Changing a nanobody against the UPF0102 protein HKN81_01090

The target is the UPF0102 protein HKN81_01090, from a Gammaproteobacteria bacterium.

Target sequence: MAEHLESGRGAERLARTRLERGGLSWIASNYRCRLGELDLVMSDDATLVVVEVRYRRSTRLMNPCETLTAPKLRRVALATRHFVQRHRRWRDAPVRFDVVGIHGPLNDARMNWIRGAFTIDNL

Starting nanobody, numbered sequentially along the chain: EVQLVESGGGLVQAGGSLRLSCAASGSIPSDNSMGWYRQAPGKQRVVVASIGTSGSTIYSNSVKGRFTISRDNAKNTVYLQMNSLKPEDTAVYYCWLKLFVMLQYWGQGTQVTVSS

The two are predicted to dock like this:
Amino acid sequence: MAEHLESGRGAERLARTRLERGGLSWIASNYRCRLGELDLVMSDDATLVVVEVRYRRSTRLMNPCETLTAPKLRRVALATRHFVQRHRRWRDAPVRFDVVGIHGPLNDARMNWIRGAFTIDNL
Amino acid sequence: EVQLVESGGGLVQAGGSLRLSCAASGSIPSDNSMGWYRQAPGKQRVVVASIGTSGSTIYSNSVKGRFTISRDNAKNTVYLQMNSLKPEDTAVYYCWLKLFVMLQYWGQGTQVTVSS
């Protein structure tokens, strides 16, 4: 149980570092509300970027979007709305949804960053 | 459904100005955001500016001080006044509309070419 939490936090830290190296700025981690949860909230210049981090210890290469279900995406959408309502500086910003897939041991992980991995029209 | 119609693109010399327009039509809730993206050859589409119905604006760092976004809420029309144009502003400019938090639409795009 504690080991799984540490693996998830480790994966999120790796994803954040990669995204910052890619030019994104961090806003929030593990944003929670009654309706859902956001792993990472970042900005890319004037765009609000919501990032779902998917970690698997397996070294087999897979599309990280394969594990995102419609109920999960709906909860992400609802939590994003809650976030924007509370952070008015982002109310009128474009919103982009990215996925970072991380697989393998955390000390030798491979990452796949998919920009614009999903939209509301697909839900 | 929503339709976006852009106009105003063209060829201009560096230092010149252009004004882009985009009219949104269809069933458009009053709480919306409009704006502009651009895509340069071989590059990813990036945000230029956005504006809400309250007049609140957000600009990309690359265009601050040179571009001004405005809107006419009665016509659901957004404008982009582009001054002091540079060759690096050359791109296809896409009108953008966001309903609610996440329901987003893009237009067909209008070409802006800035010659040196």
């Amino acid at each position: 149980m504690a080991e799984h939490l540490e693996s998830g936090r480790g994966a999120e830290r790796l994803a954040r570092t990669r995204l910052e190296r890619g030019g994104l700025s961090w806003i929030a981690s593990n944003y929670r509300c009654r309706l859902g949860e956001l792993d990472l909230v970042m900005s890319d210049d004037a765009t609000l970027v919501v990032v779902e981090v998917r970690y698997r210890r397996s070294t087999r290469l897979m599309n990280p979007c394969e594990t995102l279900t419609a109920p999960k995406l709906r909860r992400v959408a609802l939590a994003t709305r809650h976030f924007v309502q509370r952070h008015r500086r982002w109310r009128d910003a474009p919103v982009r949804f990215d996925v970072v897939g991380i697989h393998g041991p955390l000390n030798d992980a491979r990452m796949n960053w998919i920009r614009g991995a999903f939209t509301i029209d697909n839900l | 459904e929503v339709q976006l119609v852009e106009s105003g693109g063209g060829l201009v010399q560096a230092g010149g100005s252009l004004r882009l327009s985009c009219a949104a039509s269809g069933s458009i809730p009053s709480d919306n955001s409009m704006g502009w993206y651009r895509q340069a050859p071989g590059k990813q589409r990036v945000v230029v500016a956005s504006i809400g119905t309250s007049g609140s604006t957000i600009y990309s760092n690359s265009v601050k001080g040179r571009f001004t976004i405005s809107r006419d809420n009665a016509k659901n029309t957004v404008y982009l006044q582009m001054n002091s144009l540079k060759p690096e502003d050359t791109a296809v400019y896409y009108c953008w509309l966001k309903l609610f938090v996440m329901l987003q639409y893009w237009g067909q795009g209008t070409q802006v070419t800035v010659s040196s």

All structures and binding effects here come from computation, and none has been measured.

The first mutant carries G52D, in the nanobody's CDR2, and computed binding drops sharply. G52 only grazes the target's D92, and with aspartate in its place the model cannot position the nanobody reliably. Glycine has no side chain, so the likely trouble is added bulk in a tight spot, perhaps worsened by putting two negative charges together. The starting design remains the parent, on which the next change is made.

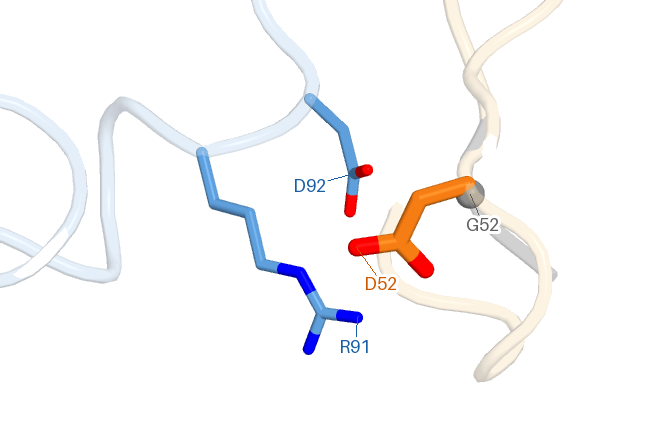
G52D laid onto the parent's pose near the target's R91 and D92, with the old side chain in gray, the new one in orange and target residues in blue. These views use one predicted model apiece and draw its polar contacts as dashes; only those that persist from model to model count as bonds in the text.

Y59N, also in CDR2, leaves computed binding about level. The tyrosine brushes the target's A46, and the smaller asparagine brushes both D45 and A46. The nanobody's S56 picks up a hydrogen bond to the target's D92, to no clear benefit, and the change is not kept.

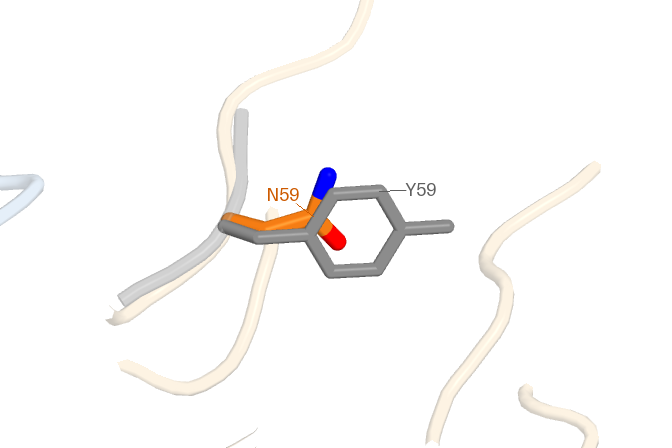
Y59N, with no target residue near enough to draw.

In CDR1, S33R is expected to hurt badly. The serine lies against the target's D92 and hydrogen bonds to it, while the mutant has no dependable pose. Arginine can pair well with aspartate, but it is probably too long for a gap that serine already spans, and it brings a positive charge near the target's R91.

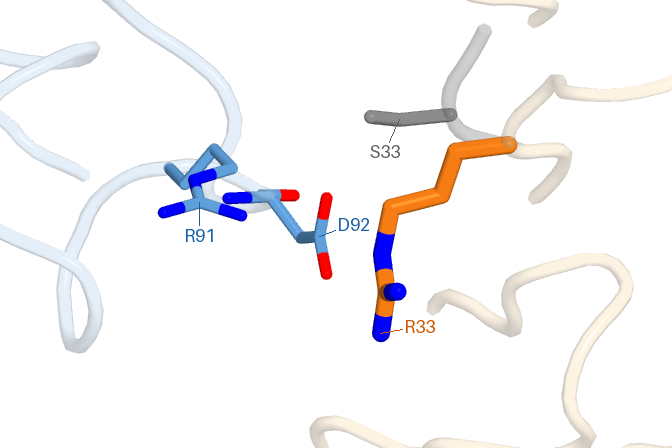
S33R beside the target's R91 and D92.

With I51L in CDR2, computed binding falls a long way. I51 has only a glancing contact with the target's D92, yet the leucine mutant cannot be placed with confidence. The contacts don't explain this. Moving the side chain's branch point may disturb the nanobody's own packing beneath the loop.

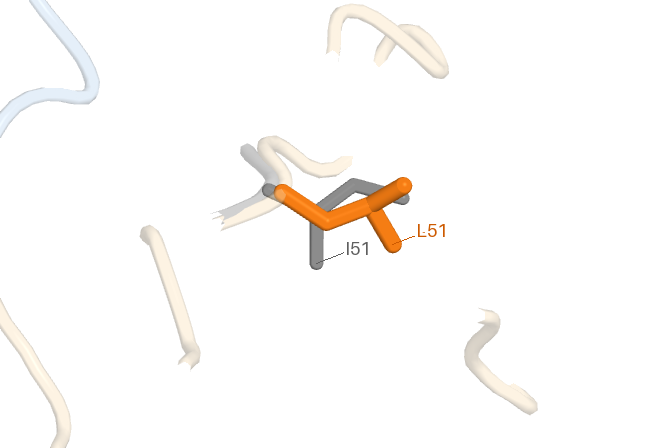
I51L, with no target residue close enough to show.

S33H also sends computed binding far down. No trustworthy complex emerges to compare with the serine's hydrogen bond to the target's D92. Histidine can form such bonds too, so the inference is that its ring suits this spot less well than a small hydroxyl does.

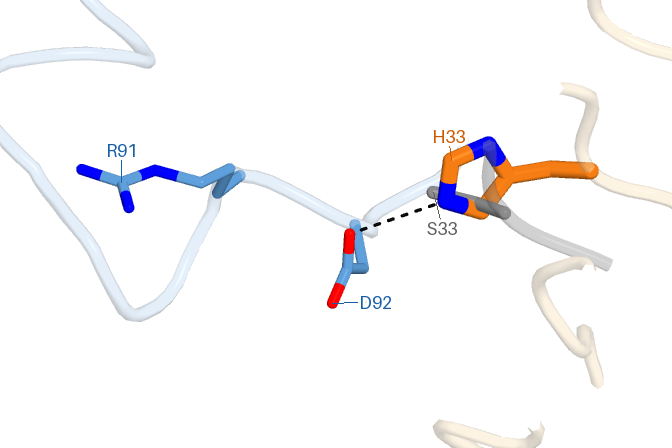
S33H with the target's R91 and D92.

G52N is expected to do serious harm. Where glycine sits lightly against the target's D92, asparagine leaves the pose uncertain. It is roughly the size of aspartate but neutral, so charge repulsion alone cannot account for the losses here. Lack of room, or a backbone shape that favors glycine, would fit both.

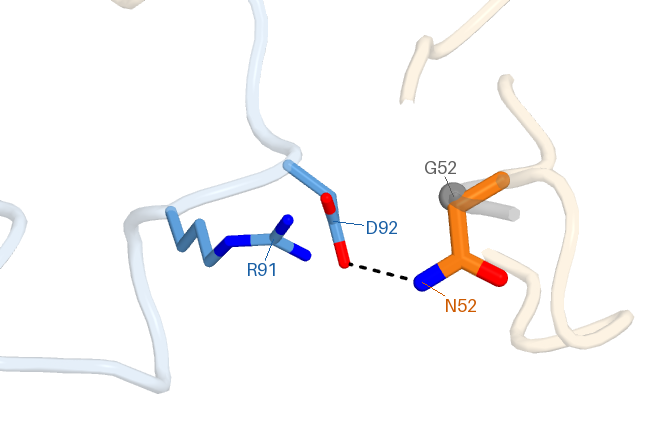
G52N near the target's R91 and D92.

M102L, in CDR3, raises computed binding. The methionine rests against the target's A77, F97 and I120. Leucine keeps A77 and I120, gives up F97, and adds T80 and V95. This is a largely nonpolar patch where a helix meets a strand, and a shorter, branched side chain seems to fit it more snugly. The mutant becomes the parent.

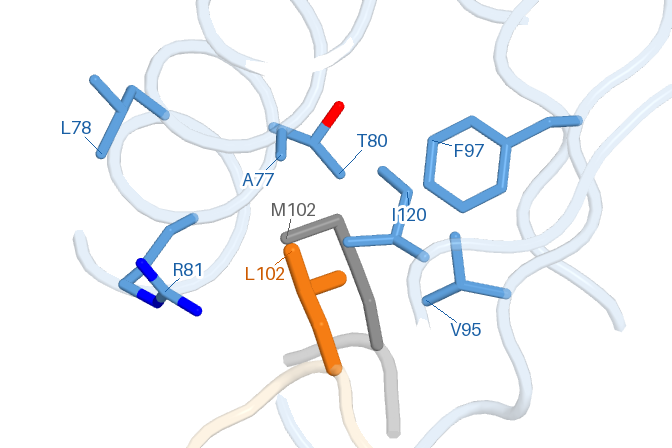
M102L among the target's A77, L78, T80, R81, V95, F97 and I120.

K98R, in CDR3, is expected to hurt. Lysine and arginine both hydrogen bond to the backbone of the target's R91 and A93, so the difference shows up around them. The nanobody's S56 gains a bond to the target's D92, but W96 comes off the target's A93, and L102 loses the target's T80 and V95. Arginine's broader tip may hold the same bonds at the cost of nudging its neighbors away.

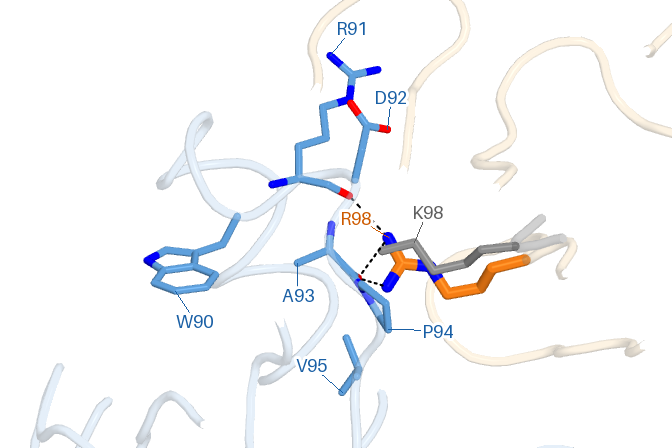
K98R alongside the target's W90 through V95.

Computed binding goes down with F100S, also in CDR3. The phenylalanine just reaches the target's R81, and serine makes no lasting contact. The nanobody's V101 trades the target's V84 for T80, and L102 again loses T80 and V95. A large nonpolar residue at 100 may help seat the loop even when it touches little itself.

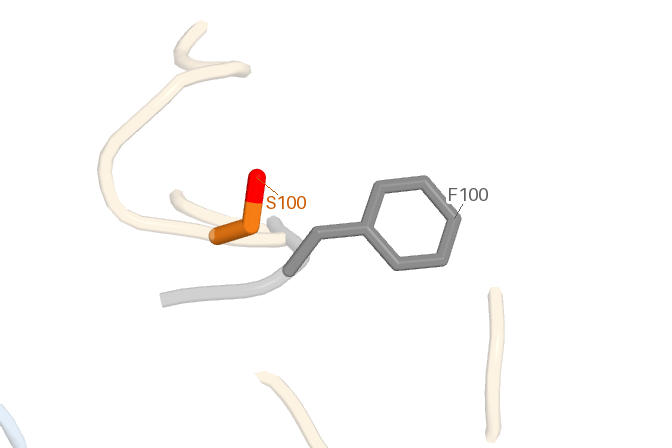
F100S, with no target residue within drawing distance.

The next mutant combines F100M and L102V, and computed binding goes up. M100 lies against the target's R81 and L123, and its backbone hydrogen bonds to R81. V102 keeps the target's T80 and I120 and exchanges A77 and V95 for R81, F97 and L123. The nanobody's L103 moves from the target's D121 to I120, while in the framework N61 gains a hydrogen bond to the target's D45 and S60 loses one.

A flexible methionine and a compact valine plausibly let the loop settle between the target's helix and its C-terminal tail. Neither change is tested alone, so the credit goes to the pair, and both are carried into the new parent.

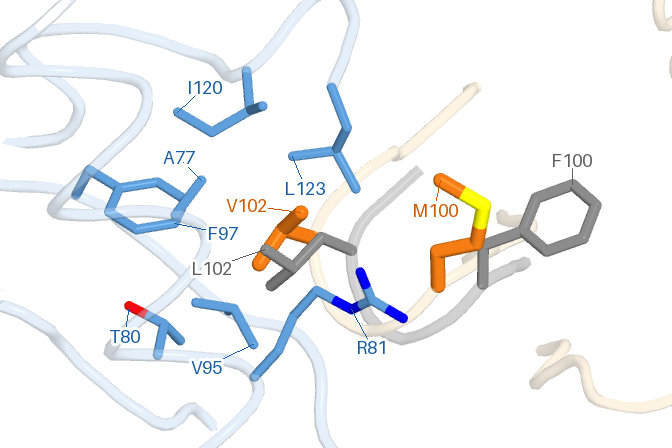
L102V and F100M with the target's A77, T80, R81, V95, F97, I120 and L123.

S33H and K98W together are expected to hurt a great deal. This time H33 is modelled keeping the hydrogen bond and packing with the target's D92, so histidine can reach that partner. W98 leans on the target's P94 but loses lysine's bonds to the R91 and A93 backbone. The nanobody's Y37 and W96 lose the target's P94 and A93 respectively, though S56 gains a bond to D92. The missing backbone bonds look costly, but S33H did badly alone, so the blame cannot be pinned on tryptophan.

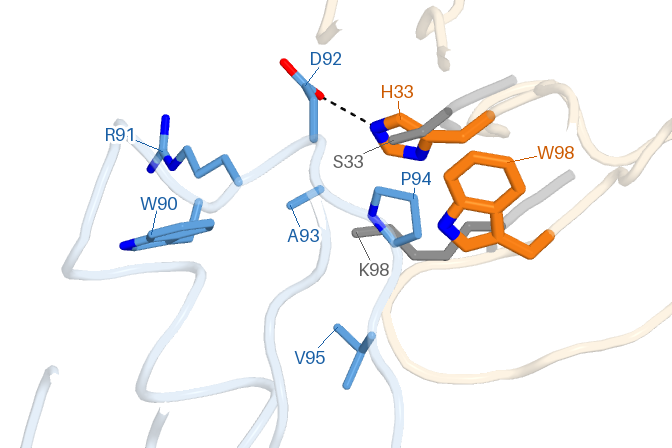
K98W and S33H by the target's W90 through V95.

Pairing G52S with the CDR3 change L103F cuts computed binding steeply. In the parent, G52 skims the target's D92 and L103 rests on the target's I120 and N122. The mutant yields no reliable pose. The earlier results at 52 make serine a suspect, though this pair cannot separate the two changes.

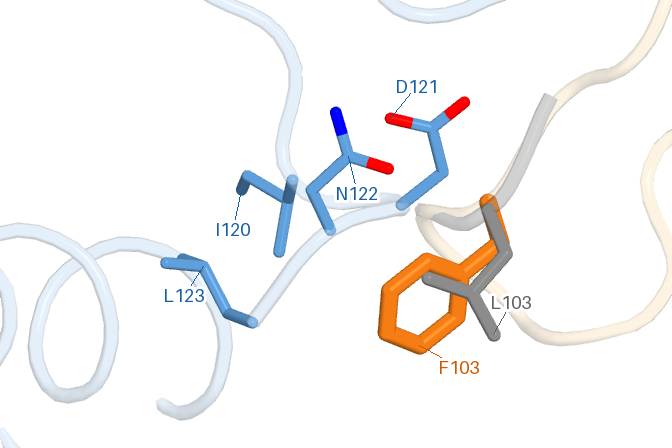
L103F with the target's I120, D121, N122 and L123.

S56Y in CDR2, combined with L103F, lowers computed binding. S56 hardly touches the target's D92, whereas tyrosine reaches the target's R89, and F103 spreads across the target's tail from I120 to L123. Meanwhile the nanobody's M100 loses its bond to the target's R81 and its contact with L123, and V102 loses the target's F97. The new aromatic contacts may displace more useful ones, though either change could be responsible.

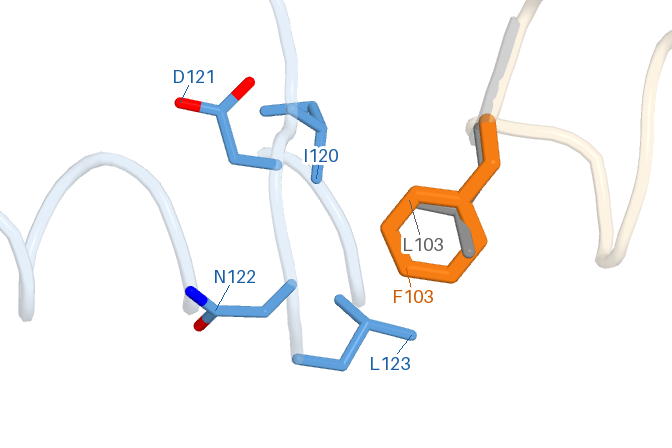
L103F against the target's I120 through L123.

Q104V, in CDR3, brings a large fall in computed binding. Glutamine hydrogen bonds to the backbone of the target's V95, which valine's short, nonpolar side chain cannot do, and V104 makes no consistent contact. Elsewhere the nanobody's N61 and M100 each lose a hydrogen bond and W96 loses the target's A93, despite new contacts from S56, K98 and V101. Q104 appears to anchor the nanobody to the target's strand.

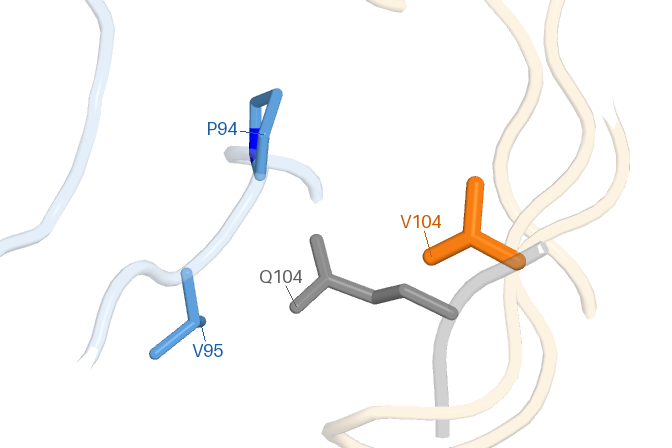
Q104V next to the target's P94 and V95.

Computed binding plunges with G52Y. Glycine's faint contact with the target's D92 gives way to a complex the model cannot settle on. A bulky ring is a predictable misfit if this position has as little room as the smaller substitutions suggest.

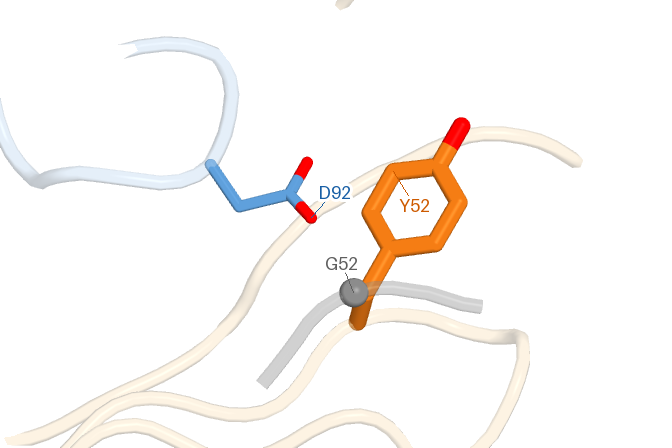
G52Y near the target's D92.

Y59W is expected to help. Tryptophan, like tyrosine, only grazes the target's A46, but the neighboring framework residue S60 recovers its hydrogen bond to the target's D45. The larger ring may steady this stretch of the nanobody. That is tentative, since its own contacts explain little and asparagine here made no real difference. This mutant becomes the parent.

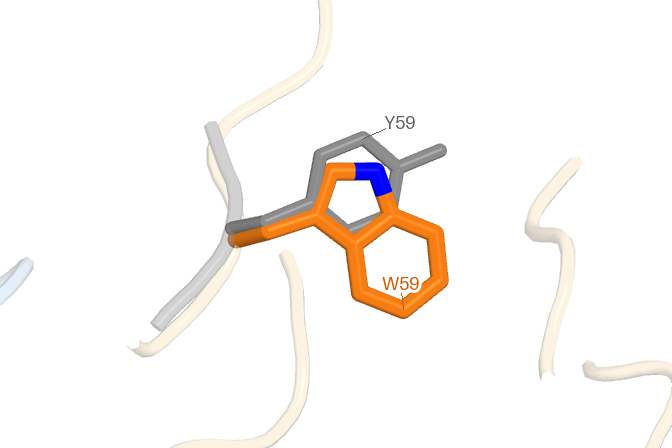
Y59W, with no target residue near enough to appear.

V101T, in CDR3, leaves computed binding essentially unchanged. Both residues pack against R81 and V84 on the target's helix. Threonine has nearly the shape of valine, which suggests that shape matters here more than a strictly nonpolar surface. The parent keeps its valine.

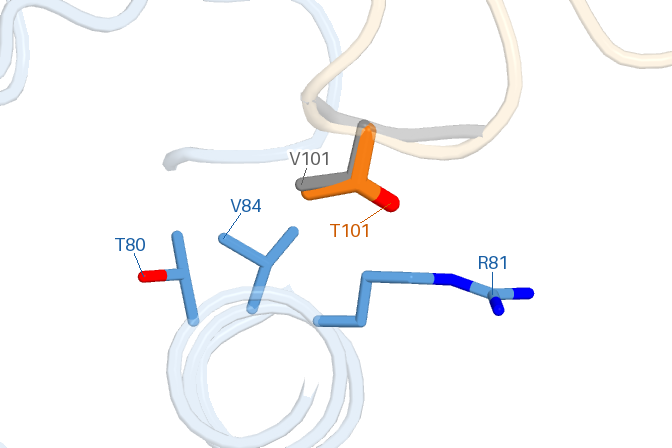
V101T with the target's T80, R81 and V84.

G52A is expected to hurt severely. Alanine presses on the target's D92, which glycine only skimmed. The nanobody's S33 loses both its hydrogen bond and its packing with D92, and S50 loses its bond to that residue's backbone. New contacts from the nanobody's I58 and L103 don't compensate. A single methyl group seems enough to push D92 away from its partners, which would fit every substitution tried at 52.

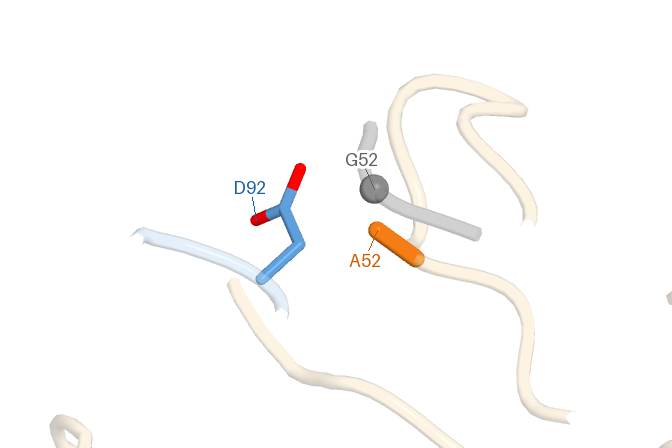
G52A beside the target's D92.

With S33R and S56F together, computed binding goes far down. In the parent both serines are near the target's D92, S33 bonded to it and S56 just in reach, and the mutant has no credible pose. S33R was similarly damaging alone, so this says little about phenylalanine at 56.

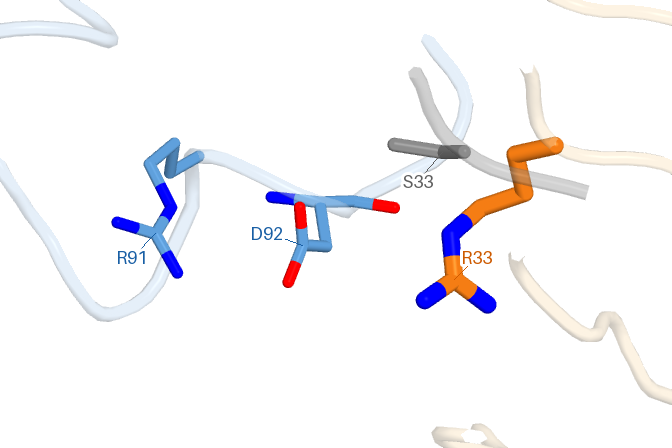
S33R near the target's R91 and D92.

The best design is the Y59W mutant, which also carries F100M and M102V, the latter reached by way of leucine. Its predicted binding is far better than the starting design's, and its interface is modelled with confidence.

Final sequence: EVQLVESGGGLVQAGGSLRLSCAASGSIPSDNSMGWYRQAPGKQRVVVASIGTSGSTIWSNSVKGRFTISRDNAKNTVYLQMNSLKPEDTAVYYCWLKLMVVLQYWGQGTQVTVSS

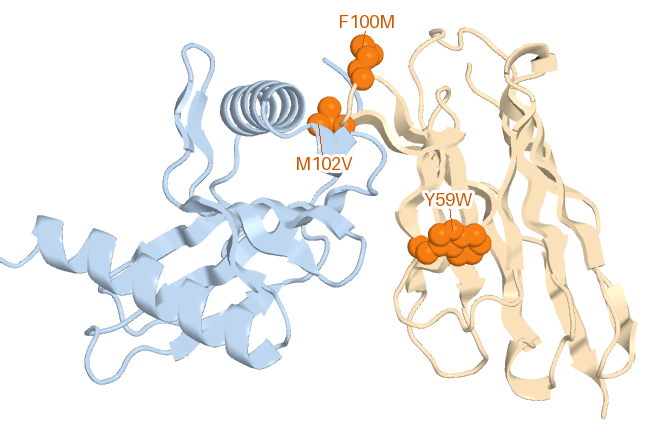
The whole final complex, with the target in pale blue, the nanobody in pale orange and the side chains that differ from the start as orange spheres.

The predictions favor a close, polar fit around the target's R91 to V95. On the nanobody, that means serines at 33 and 50 to hydrogen bond with the target's D92, glycine at 52 to leave it room, and isoleucine kept at 51. Lysine at 98 and glutamine at 104 bond to the target's backbone. D31 forms a salt bridge with the target's R91, and Y37, V47, I58 and W96 pack around its A93 and P94, although those positions were never varied.

Between the target's helix and tail, the predictions favor moderately sized, mostly nonpolar side chains in CDR3: methionine at 100 paired with valine at 102, valine or threonine at 101, and leucine at 103. At the other edge, the nanobody's S60 and N61 hydrogen bond to the target's D45, with tryptophan preferred beside them at 59.

The changes they disfavor are any side chain at 52, bulk at 33, arginine at 98, serine at 100 and loss of the hydrogen bond at 104. Aromatic rings at 56 and 103 appeared only in double mutants with lower computed binding, so they deserve caution too.